The target is a putative conserved secreted protein from an unclassified Synechococcus, or possibly one domain of it: MKLFNFLSASAVVGAALFTSSSVEARPHLYTGVFGYSGNLEECIGGAKTLLKTNGFNKSLEVDKKERMAYVTAYHENEYMVVEIGCDQKLGVTYLAVSGLDNDTTYKIYSKLYGSEW

The starting binder is a nanobody: QVQLVESGGGSVQAGGSLRLSCAASGSTFSLQLMAWFRQAPGKGREGVAVISSKTYYADAVKGRFTISQDNAKNTLYLQMNSLKPEDTAMYYCAASPGKIIGIKYILENWFAYWGQGTQVTVSS

Computed backbone of the complex, before any changes:
Amino acid sequence: MKLFNFLSASAVVGAALFTSSSVEARPHLYTGVFGYSGNLEECIGGAKTLLKTNGFNKSLEVDKKERMAYVTAYHENEYMVVEIGCDQKLGVTYLAVSGLDNDTTYKIYSKLYGSEW
Amino acid sequence: QVQLVESGGGSVQAGGSLRLSCAASGSTFSLQLMAWFRQAPGKGREGVAVISSKTYYADAVKGRFTISQDNAKNTLYLQMNSLKPEDTAMYYCAASPGKIIGIKYILENWFAYWGQGTQVTVSS
Repeated sequence: MKLFNFLSASAVVGAALFTSSSVEARPHLYTGVFGYSGNLEECIGGAKTLLKTNGFNKSLEVDKKERMAYVTAYHENEYMVVEIGCDQKLGVTYLAVSGLDNDTTYKIYSKLYGSEW
Repeated sequence: QVQLVESGGGSVQAGGSLRLSCAASGSTFSLQLMAWFRQAPGKGREGVAVISSKTYYADAVKGRFTISQDNAKNTLYLQMNSLKPEDTAMYYCAASPGKIIGIKYILENWFAYWGQGTQVTVSS
């Protein structure tokens, strides 16, 4: 009489531990506010044109309220986002530029800051 | 803080000229924008002229008034020529660290600092 102990192969449900390495993202942020008494549609149109001509075509969105609008886009080639806000009630427009590389972010911010829309 | 003091107001007959001055003192290094406003009796305060990198004038004064500044003296000027009775008002100097990029109307809320005003009276 031969007794075999079958070790049942335990299905090792190996949870593959995918540890995502944390990437330290330290975004830079530059902002500016400007007086603007043009109408809301002129502000939006100028903002869209300025952003598109400066490489901010990715995921371009316009969020429009009664007297305010926000134009947001990502840069095609850089890790950067821009928002231009239009506030017709207060008569202002603003610029916010954020990005991971400080030199590139500041250079592009400075160009947009010196522009008109 | 910034203090603004107007001077040069007075009485003049229609067709005459006046030159207003506004002396700025205090922390003036950050000012990017200066303007003249006016308020006639019983009316709201309205923008007259703005100076920054460019000048801008209300339609009612275009061609008759000239805004200018002397950075060495921190002084703003308003040269008023061909004065009309309708120009009778209290004239205010205003200043801001802000910048303007689009103008259809001169807005009060762009300006952080205000003077006490100088009276201009134009008689027929």

The site centers on a strand of the target, at Phe34 and Gly35, that runs into a loop from Tyr36 to Asn39. Nearby lie Glu42, the stretch from Leu90 to Thr93, and the end of the chain from Tyr113 to Trp117. The nanobody, numbered sequentially, lays its CDR3 loop along this surface, while Lys54 in CDR2 reaches the target's Glu116.

All structures and outcomes here are computer predictions, not lab results. Each round mutates the best design so far, called the reference, and is judged against it.

Round 1 makes I100N and K104P in CDR3. Ile100 rests on the target's Gly35, while Lys104 lies against Ser37 and Gly38, hydrogen bonds to Ser37 through its backbone and forms a salt bridge with Glu42. Modeling suggests that the binder loses a great deal of affinity, so the reference stays. No reliable pose emerges. Proline has neither a positive charge nor a backbone NH, and asparagine is much more polar than isoleucine, so either mutation could be responsible.

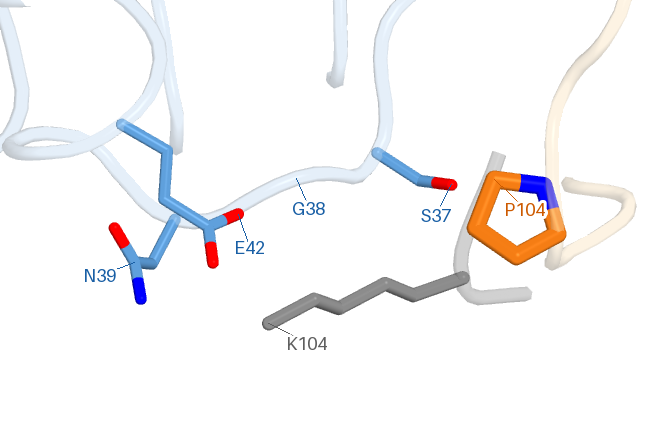
K104P overlaid on the starting pose near the target's Ser37, Gly38, Asn39 and Glu42, with the old side chain gray, the new one orange and target residues blue. These views use one predicted model apiece and draw its polar contacts as dashes; the text counts only contacts that most of the models share.

Round 2 tries N109G and W110Y. Asn109 hydrogen bonds to the backbone of the target's Leu90, and Trp110 covers Gly35, Tyr36 and Ser37 while bonding to the backbone of Gly91. If we introduce these mutations, the prediction is far looser binding, and both are dropped. The model cannot place this binder with confidence. Glycine removes a hydrogen-bonding side chain, and tyrosine probably cannot match both the breadth of tryptophan's ring and the position of its NH.

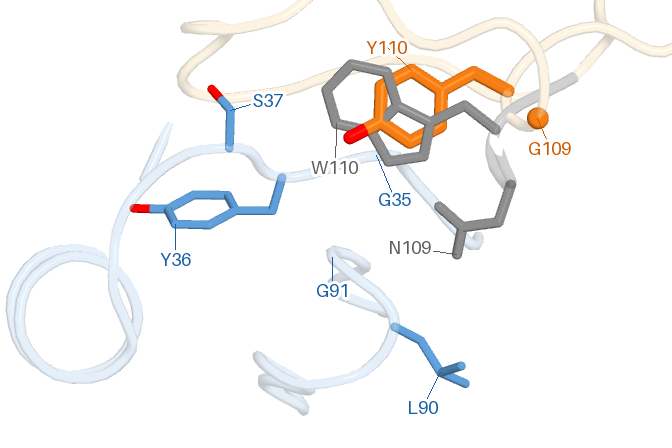
W110Y and N109G beside the target's Gly35, Tyr36, Ser37, Leu90 and Gly91.

Round 3 brings aromatic rings into CDR3 with I100F and I103Y. Ile100 sits on the target's Gly35, and Ile103 only grazes Ser37. Within the binder, the change sharply decreases predicted affinity and is discarded. There is no trustworthy pose to inspect, but the larger rings may crowd the interface or alter the loop's shape.

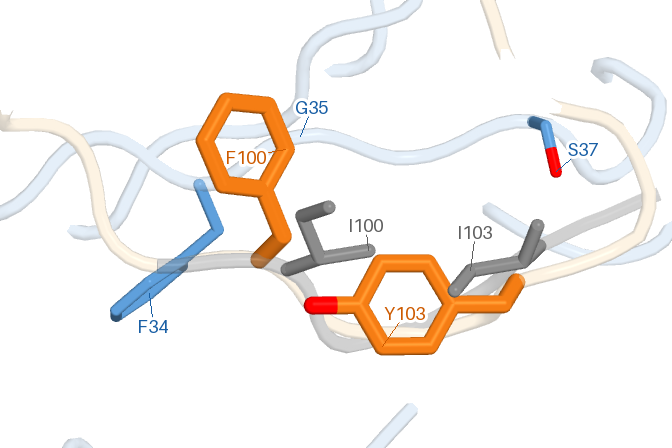
I100F and I103Y near the target's Phe34, Gly35 and Ser37.

Round 4 combines I100T with N109I, replacing the side chains that meet the target's Gly35 and the backbone of Leu90, respectively. With these mutations, the binder is expected to bind less avidly, so the starting design remains the reference. Thr100 still rests on Gly35, and the binder's Tyr105 now leans on Ser37. Ile109 touches Leu90 but cannot hydrogen bond through its side chain, which makes that lost bond a plausible cause.

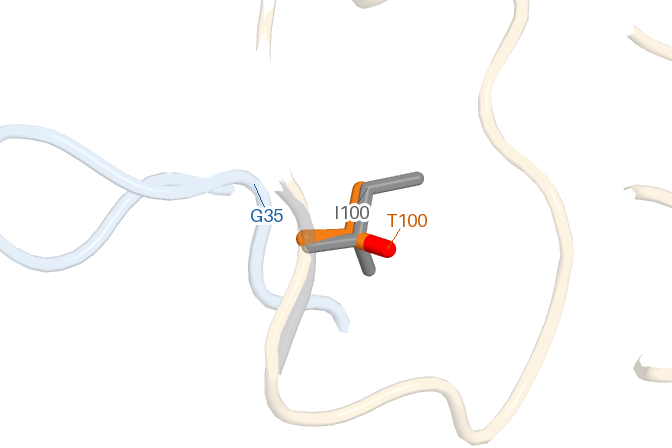
I100T next to the target's Gly35.

Round 5 makes L31I in CDR1 and G98L in CDR3, where neither original residue has a steady contact with the target. When you put them into the binder, predicted affinity rises, and this becomes the reference. Leu98 settles against the target's Val33, Phe34 and Gly35, and Tyr105 adds a contact with Ser37, while Ile31 makes no lasting contact. A nonpolar side chain covering a nonpolar stretch of strand is an appealing explanation, though the mutations were not tested separately.

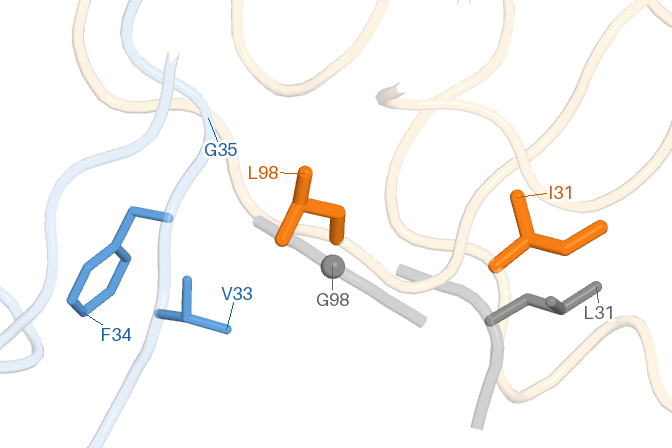
G98L and L31I, with the target's Val33, Phe34 and Gly35.

Round 6 tests L98I and I103F. Leu98 lies across the target's Val33, Phe34 and Gly35, and Ile103 skims Ser37. Modeling suggests a large loss of affinity, and neither mutation is kept. Ile98 now only brushes the strand, and Phe103 makes just glancing contact with Ser37 and Gly38. Isoleucine branches closer to the backbone than leucine and may fit the strand poorly, although the ring at 103 could also be at fault.

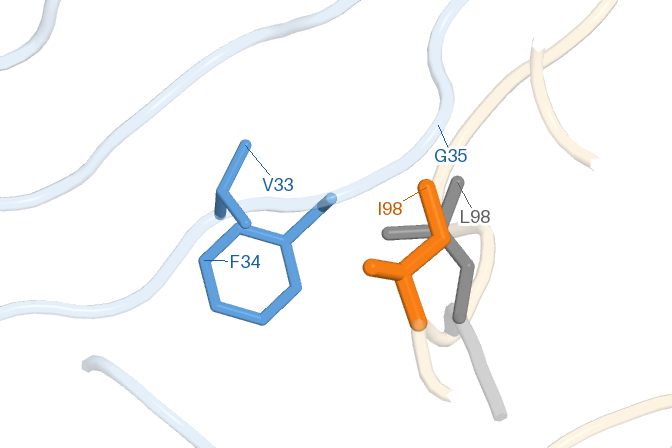
L98I beside the target's Val33, Phe34 and Gly35.

Round 7 turns to CDR1 with T28I and L33A. Neither the binder's Thr28 nor its Leu33 touches the target consistently. If we introduce the pair, we see tighter predicted binding, and the variant takes over as the reference. The new side chains make no steady contact either. Elsewhere, the binder's Ser53 gains a hydrogen bond to the target's Glu116, while Leu98 keeps Val33 but lets go of Phe34 and Gly35. These contacts do not clearly explain the gain, which may come from the loops settling differently.

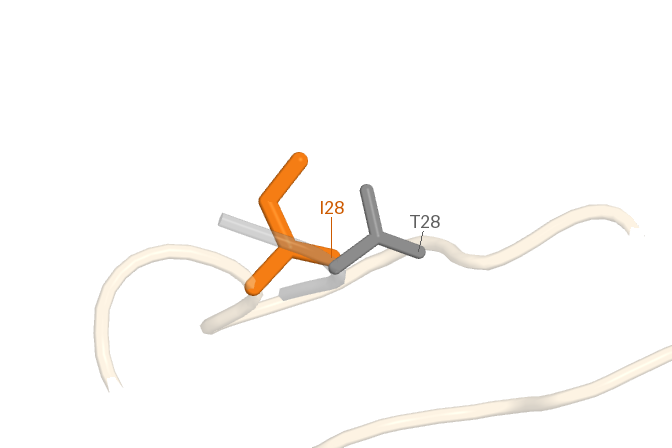
T28I, with no target residue close enough to be drawn.

Round 8 makes L98T and I101T. Leu98 touches the target's Val33, while Ile101 nestles among Phe34, Tyr36, Thr93, Glu116 and Trp117 and shares a backbone hydrogen bond with Gly35. Within the binder, this change decreases predicted affinity, so the reference holds. Thr98 meets Phe34 instead of Val33, and the binder's Leu107 slips off Ser37. Thr101 keeps the backbone bond but loses Tyr36, Thr93 and Trp117, suggesting that threonine is too small and polar for this largely aromatic pocket.

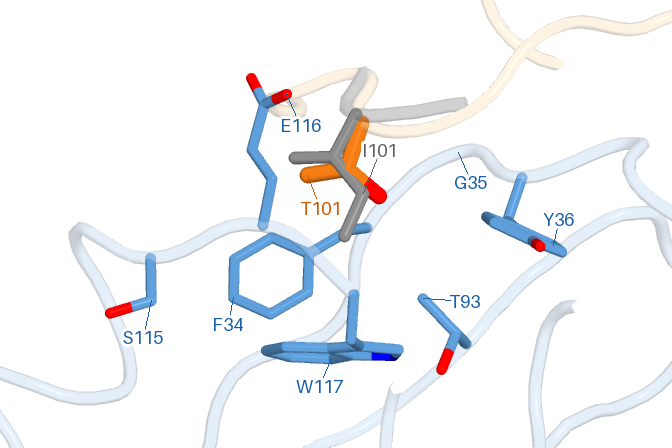
I101T among the target's Phe34, Gly35, Tyr36, Thr93, Ser115, Glu116 and Trp117.

Round 9 pairs K99R with Y105S. Lys99 lies on the target's Phe34, pairs with Gly35 backbone to backbone, and hydrogen bonds to the backbone of Tyr113. Tyr105 bonds to Ser37 through its own main chain. With these mutations, the binder is expected to bind about as before, leaving the reference unchanged. Arg99 keeps lysine's contacts and adds a touch on Gly114, a hydrogen bond to the Ser115 backbone and a salt bridge with Glu116. Ser105 preserves the bond to Ser37. The extra polar contacts may simply replace equally good ones with water.

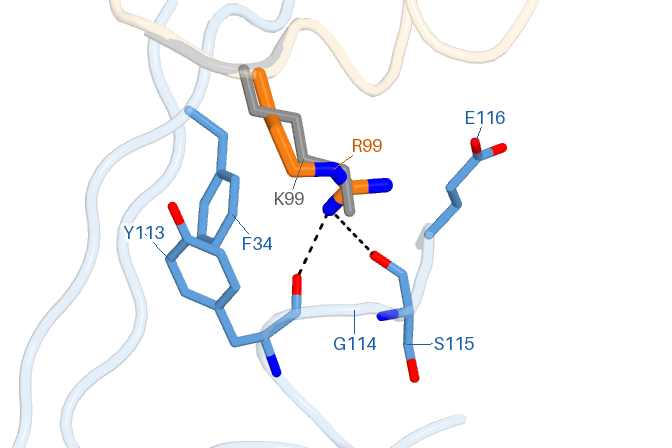
K99R with the target's Phe34, Tyr113, Gly114, Ser115 and Glu116.

Round 10 makes S53N and K54R in CDR2. Both original residues engage the target's Glu116, Ser53 by a hydrogen bond and Lys54 by a salt bridge. When you put the mutations into the binder, predicted affinity holds roughly level, and they are not adopted. Arg54 maintains the salt bridge, as its charge would suggest, while Asn53 hardly reaches Glu116. The serine's hydrogen bond therefore looks dispensable, at least with arginine next door.

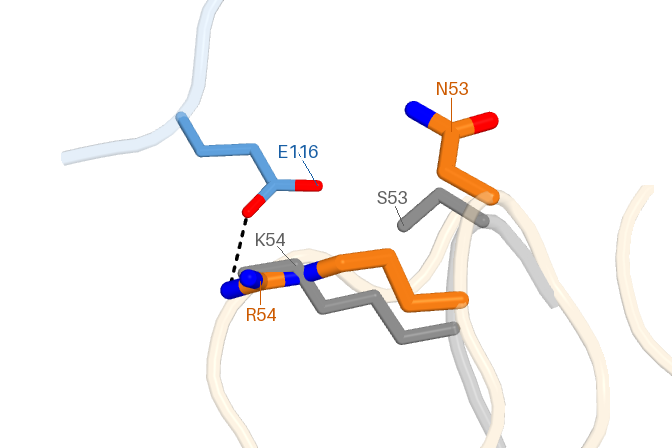
K54R and S53N near the target's Glu116.

Round 11 tries K54N and Y105T, at the binder's salt bridge to Glu116 and its main-chain bond to Ser37, respectively. Modeling suggests that the binder retains about the same affinity, and the reference stays. Asn54 offers Glu116 a neutral hydrogen bond, so a positive charge seems unnecessary here. Thr105 still bonds to Ser37, which makes sense for an interaction that does not use the side chain.

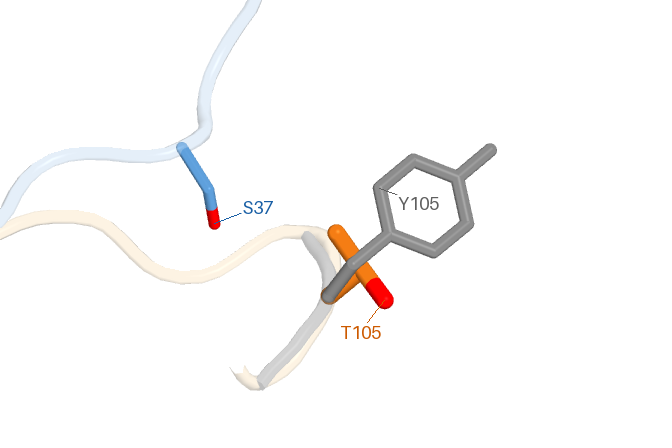
Y105T beside the target's Ser37.

Round 12 combines K99R with I100L. Lys99 contacts the target's Phe34, Gly35 and Tyr113, and Ile100 lies on Gly35. If we introduce both, we see essentially steady predicted binding, so neither goes forward. Arg99 keeps the hydrogen bonds and rests on Phe34, Tyr113 and Gly114, this time without a salt bridge to Glu116. Leu100 still covers Gly35. Each replacement resembles the original in size and character, and apparently does the same job.

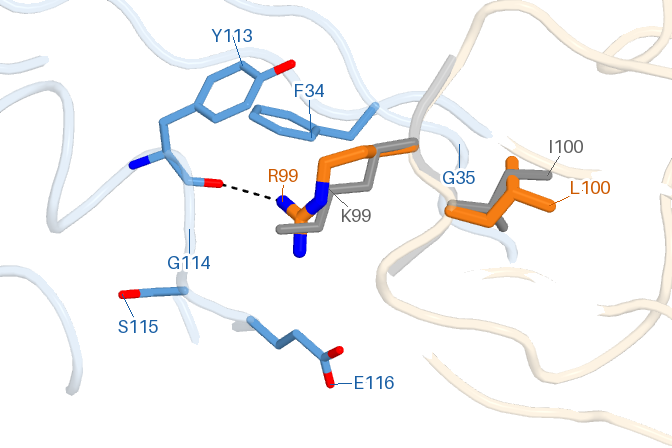
K99R and I100L with the target's Phe34, Gly35, Tyr113, Gly114, Ser115 and Glu116.

Round 13 makes I101W and Y105E. Ile101 occupies the pocket formed by the target's Phe34, Tyr36, Thr93, Glu116 and Trp117, and Tyr105 holds Ser37 through its backbone. Within the binder, the change increases predicted affinity, giving a new reference. Trp101 keeps all of isoleucine's contacts and adds a hydrogen bond to the backbone of Trp117, while Glu105 retains the bond to Ser37. The binder's Leu98 regains Phe34 and its Gly102 forms a backbone bond with Gly38, though Lys54 loses its salt bridge. The larger ring probably fills the pocket better, but Glu105 may contribute too.

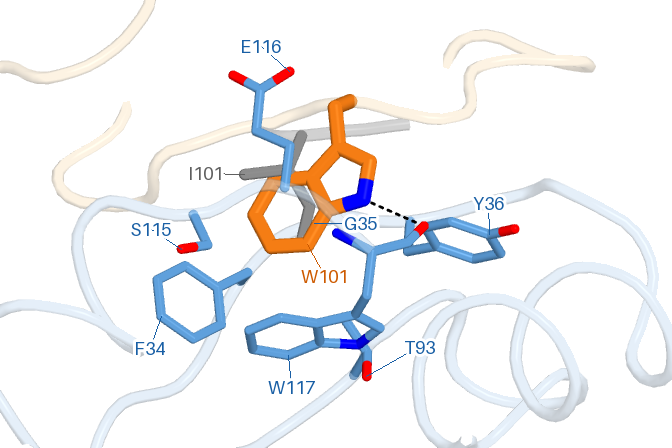
I101W among the target's Phe34, Gly35, Tyr36, Thr93, Ser115, Glu116 and Trp117.

Round 14 tests I100T and W101F. Ile100 rests on the target's Gly35, and Trp101 fills the pocket while bonding to the Trp117 backbone. With these mutations, the binder is expected to bind much as before, and the reference is retained. Phe101 touches the same pocket residues without the bond to Trp117, and Thr100 stays on Gly35. The binder's Lys54 recovers its salt bridge and Lys99 leans on Tyr113, which may compensate. Aromatic bulk seems to matter more than tryptophan's hydrogen bond, and the tolerance of Thr100 here casts more suspicion on N109I in round 4.

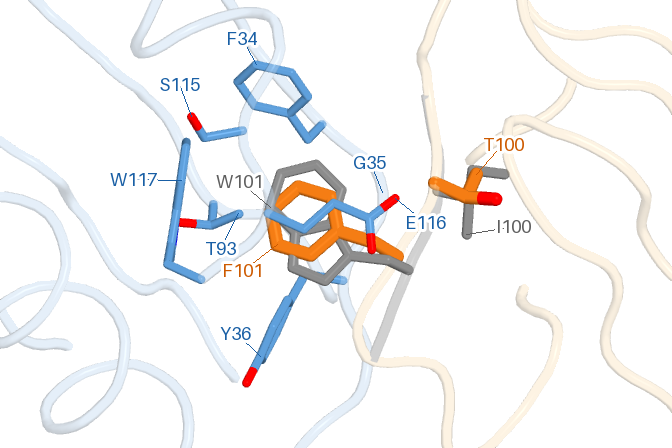
W101F and I100T with the target's Phe34, Gly35, Tyr36, Thr93, Ser115, Glu116 and Trp117.

Round 15 makes I100E and I103L, where Ile100 covers the target's Gly35 and Ile103 lightly brushes Ser37. When you put these into the binder, predicted affinity falls steeply, and both are set aside. The model finds no convincing pose. Pressing a charge against the strand could be costly, but every variant that replaces Ile103 fares very poorly, so that residue may help shape the loop.

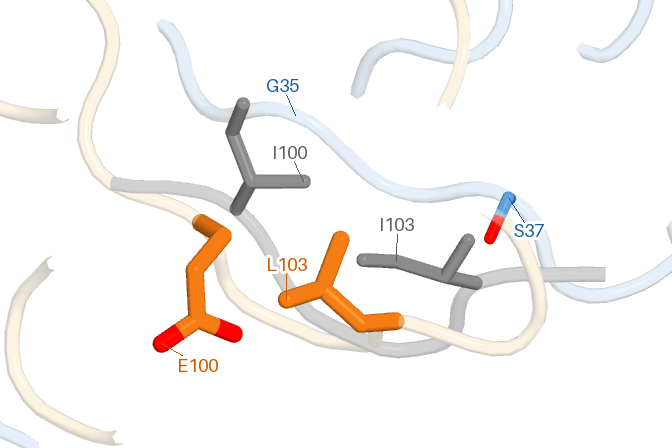
I100E and I103L near the target's Gly35 and Ser37.

The best design overall comes from round 13 and carries T28I, L31I, L33A, G98L, I101W and Y105E. It has a confidently modeled interface and is predicted to bind far better than the starting nanobody: QVQLVESGGGSVQAGGSLRLSCAASGSIFSIQAMAWFRQAPGKGREGVAVISSKTYYADAVKGRFTISQDNAKNTLYLQMNSLKPEDTAMYYCAASPLKIWGIKEILENWFAYWGQGTQVTVSS

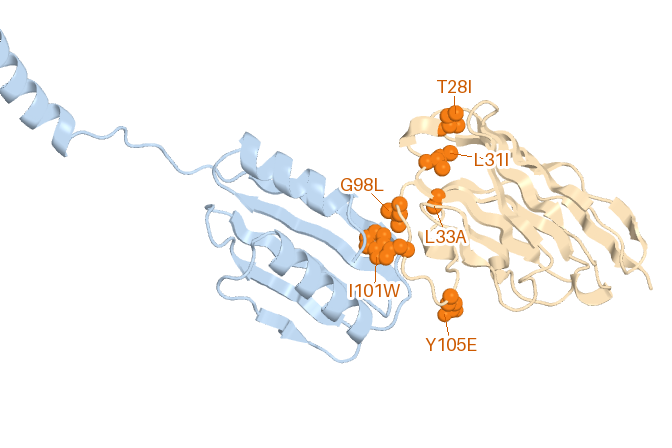
The final complex, with the target pale blue, the binder pale orange and the side chains that differ from the start as orange spheres.

For this target, the predictions favor a CDR3 that hydrogen bonds along Gly35, Ser37 and Gly38 through the backbones of binder positions 99, 101, 102, 104 and 105. They favor leucine at 98 against the target's Val33 and Phe34, and tryptophan or phenylalanine at 101 in the pocket beside Tyr36 and Trp117. Position 99 accepts lysine or arginine, and 100 accepts isoleucine, leucine or threonine. The side chains at 53, 54 and 105 appear more forgiving, and the CDR1 mutations are worth retaining despite making no steady contact.

The predictions also favor keeping the binder's Ile103, its Lys104 facing Glu42, and its Asn109 and Trp110 bonded to the backbone at Leu90 and Gly91. Replacements to avoid are isoleucine or threonine at 98, asparagine, phenylalanine or glutamate at 100, threonine at 101 and proline at 104. Since every mutation came with a partner, these are warnings about combinations, and no single residue can be assigned the blame.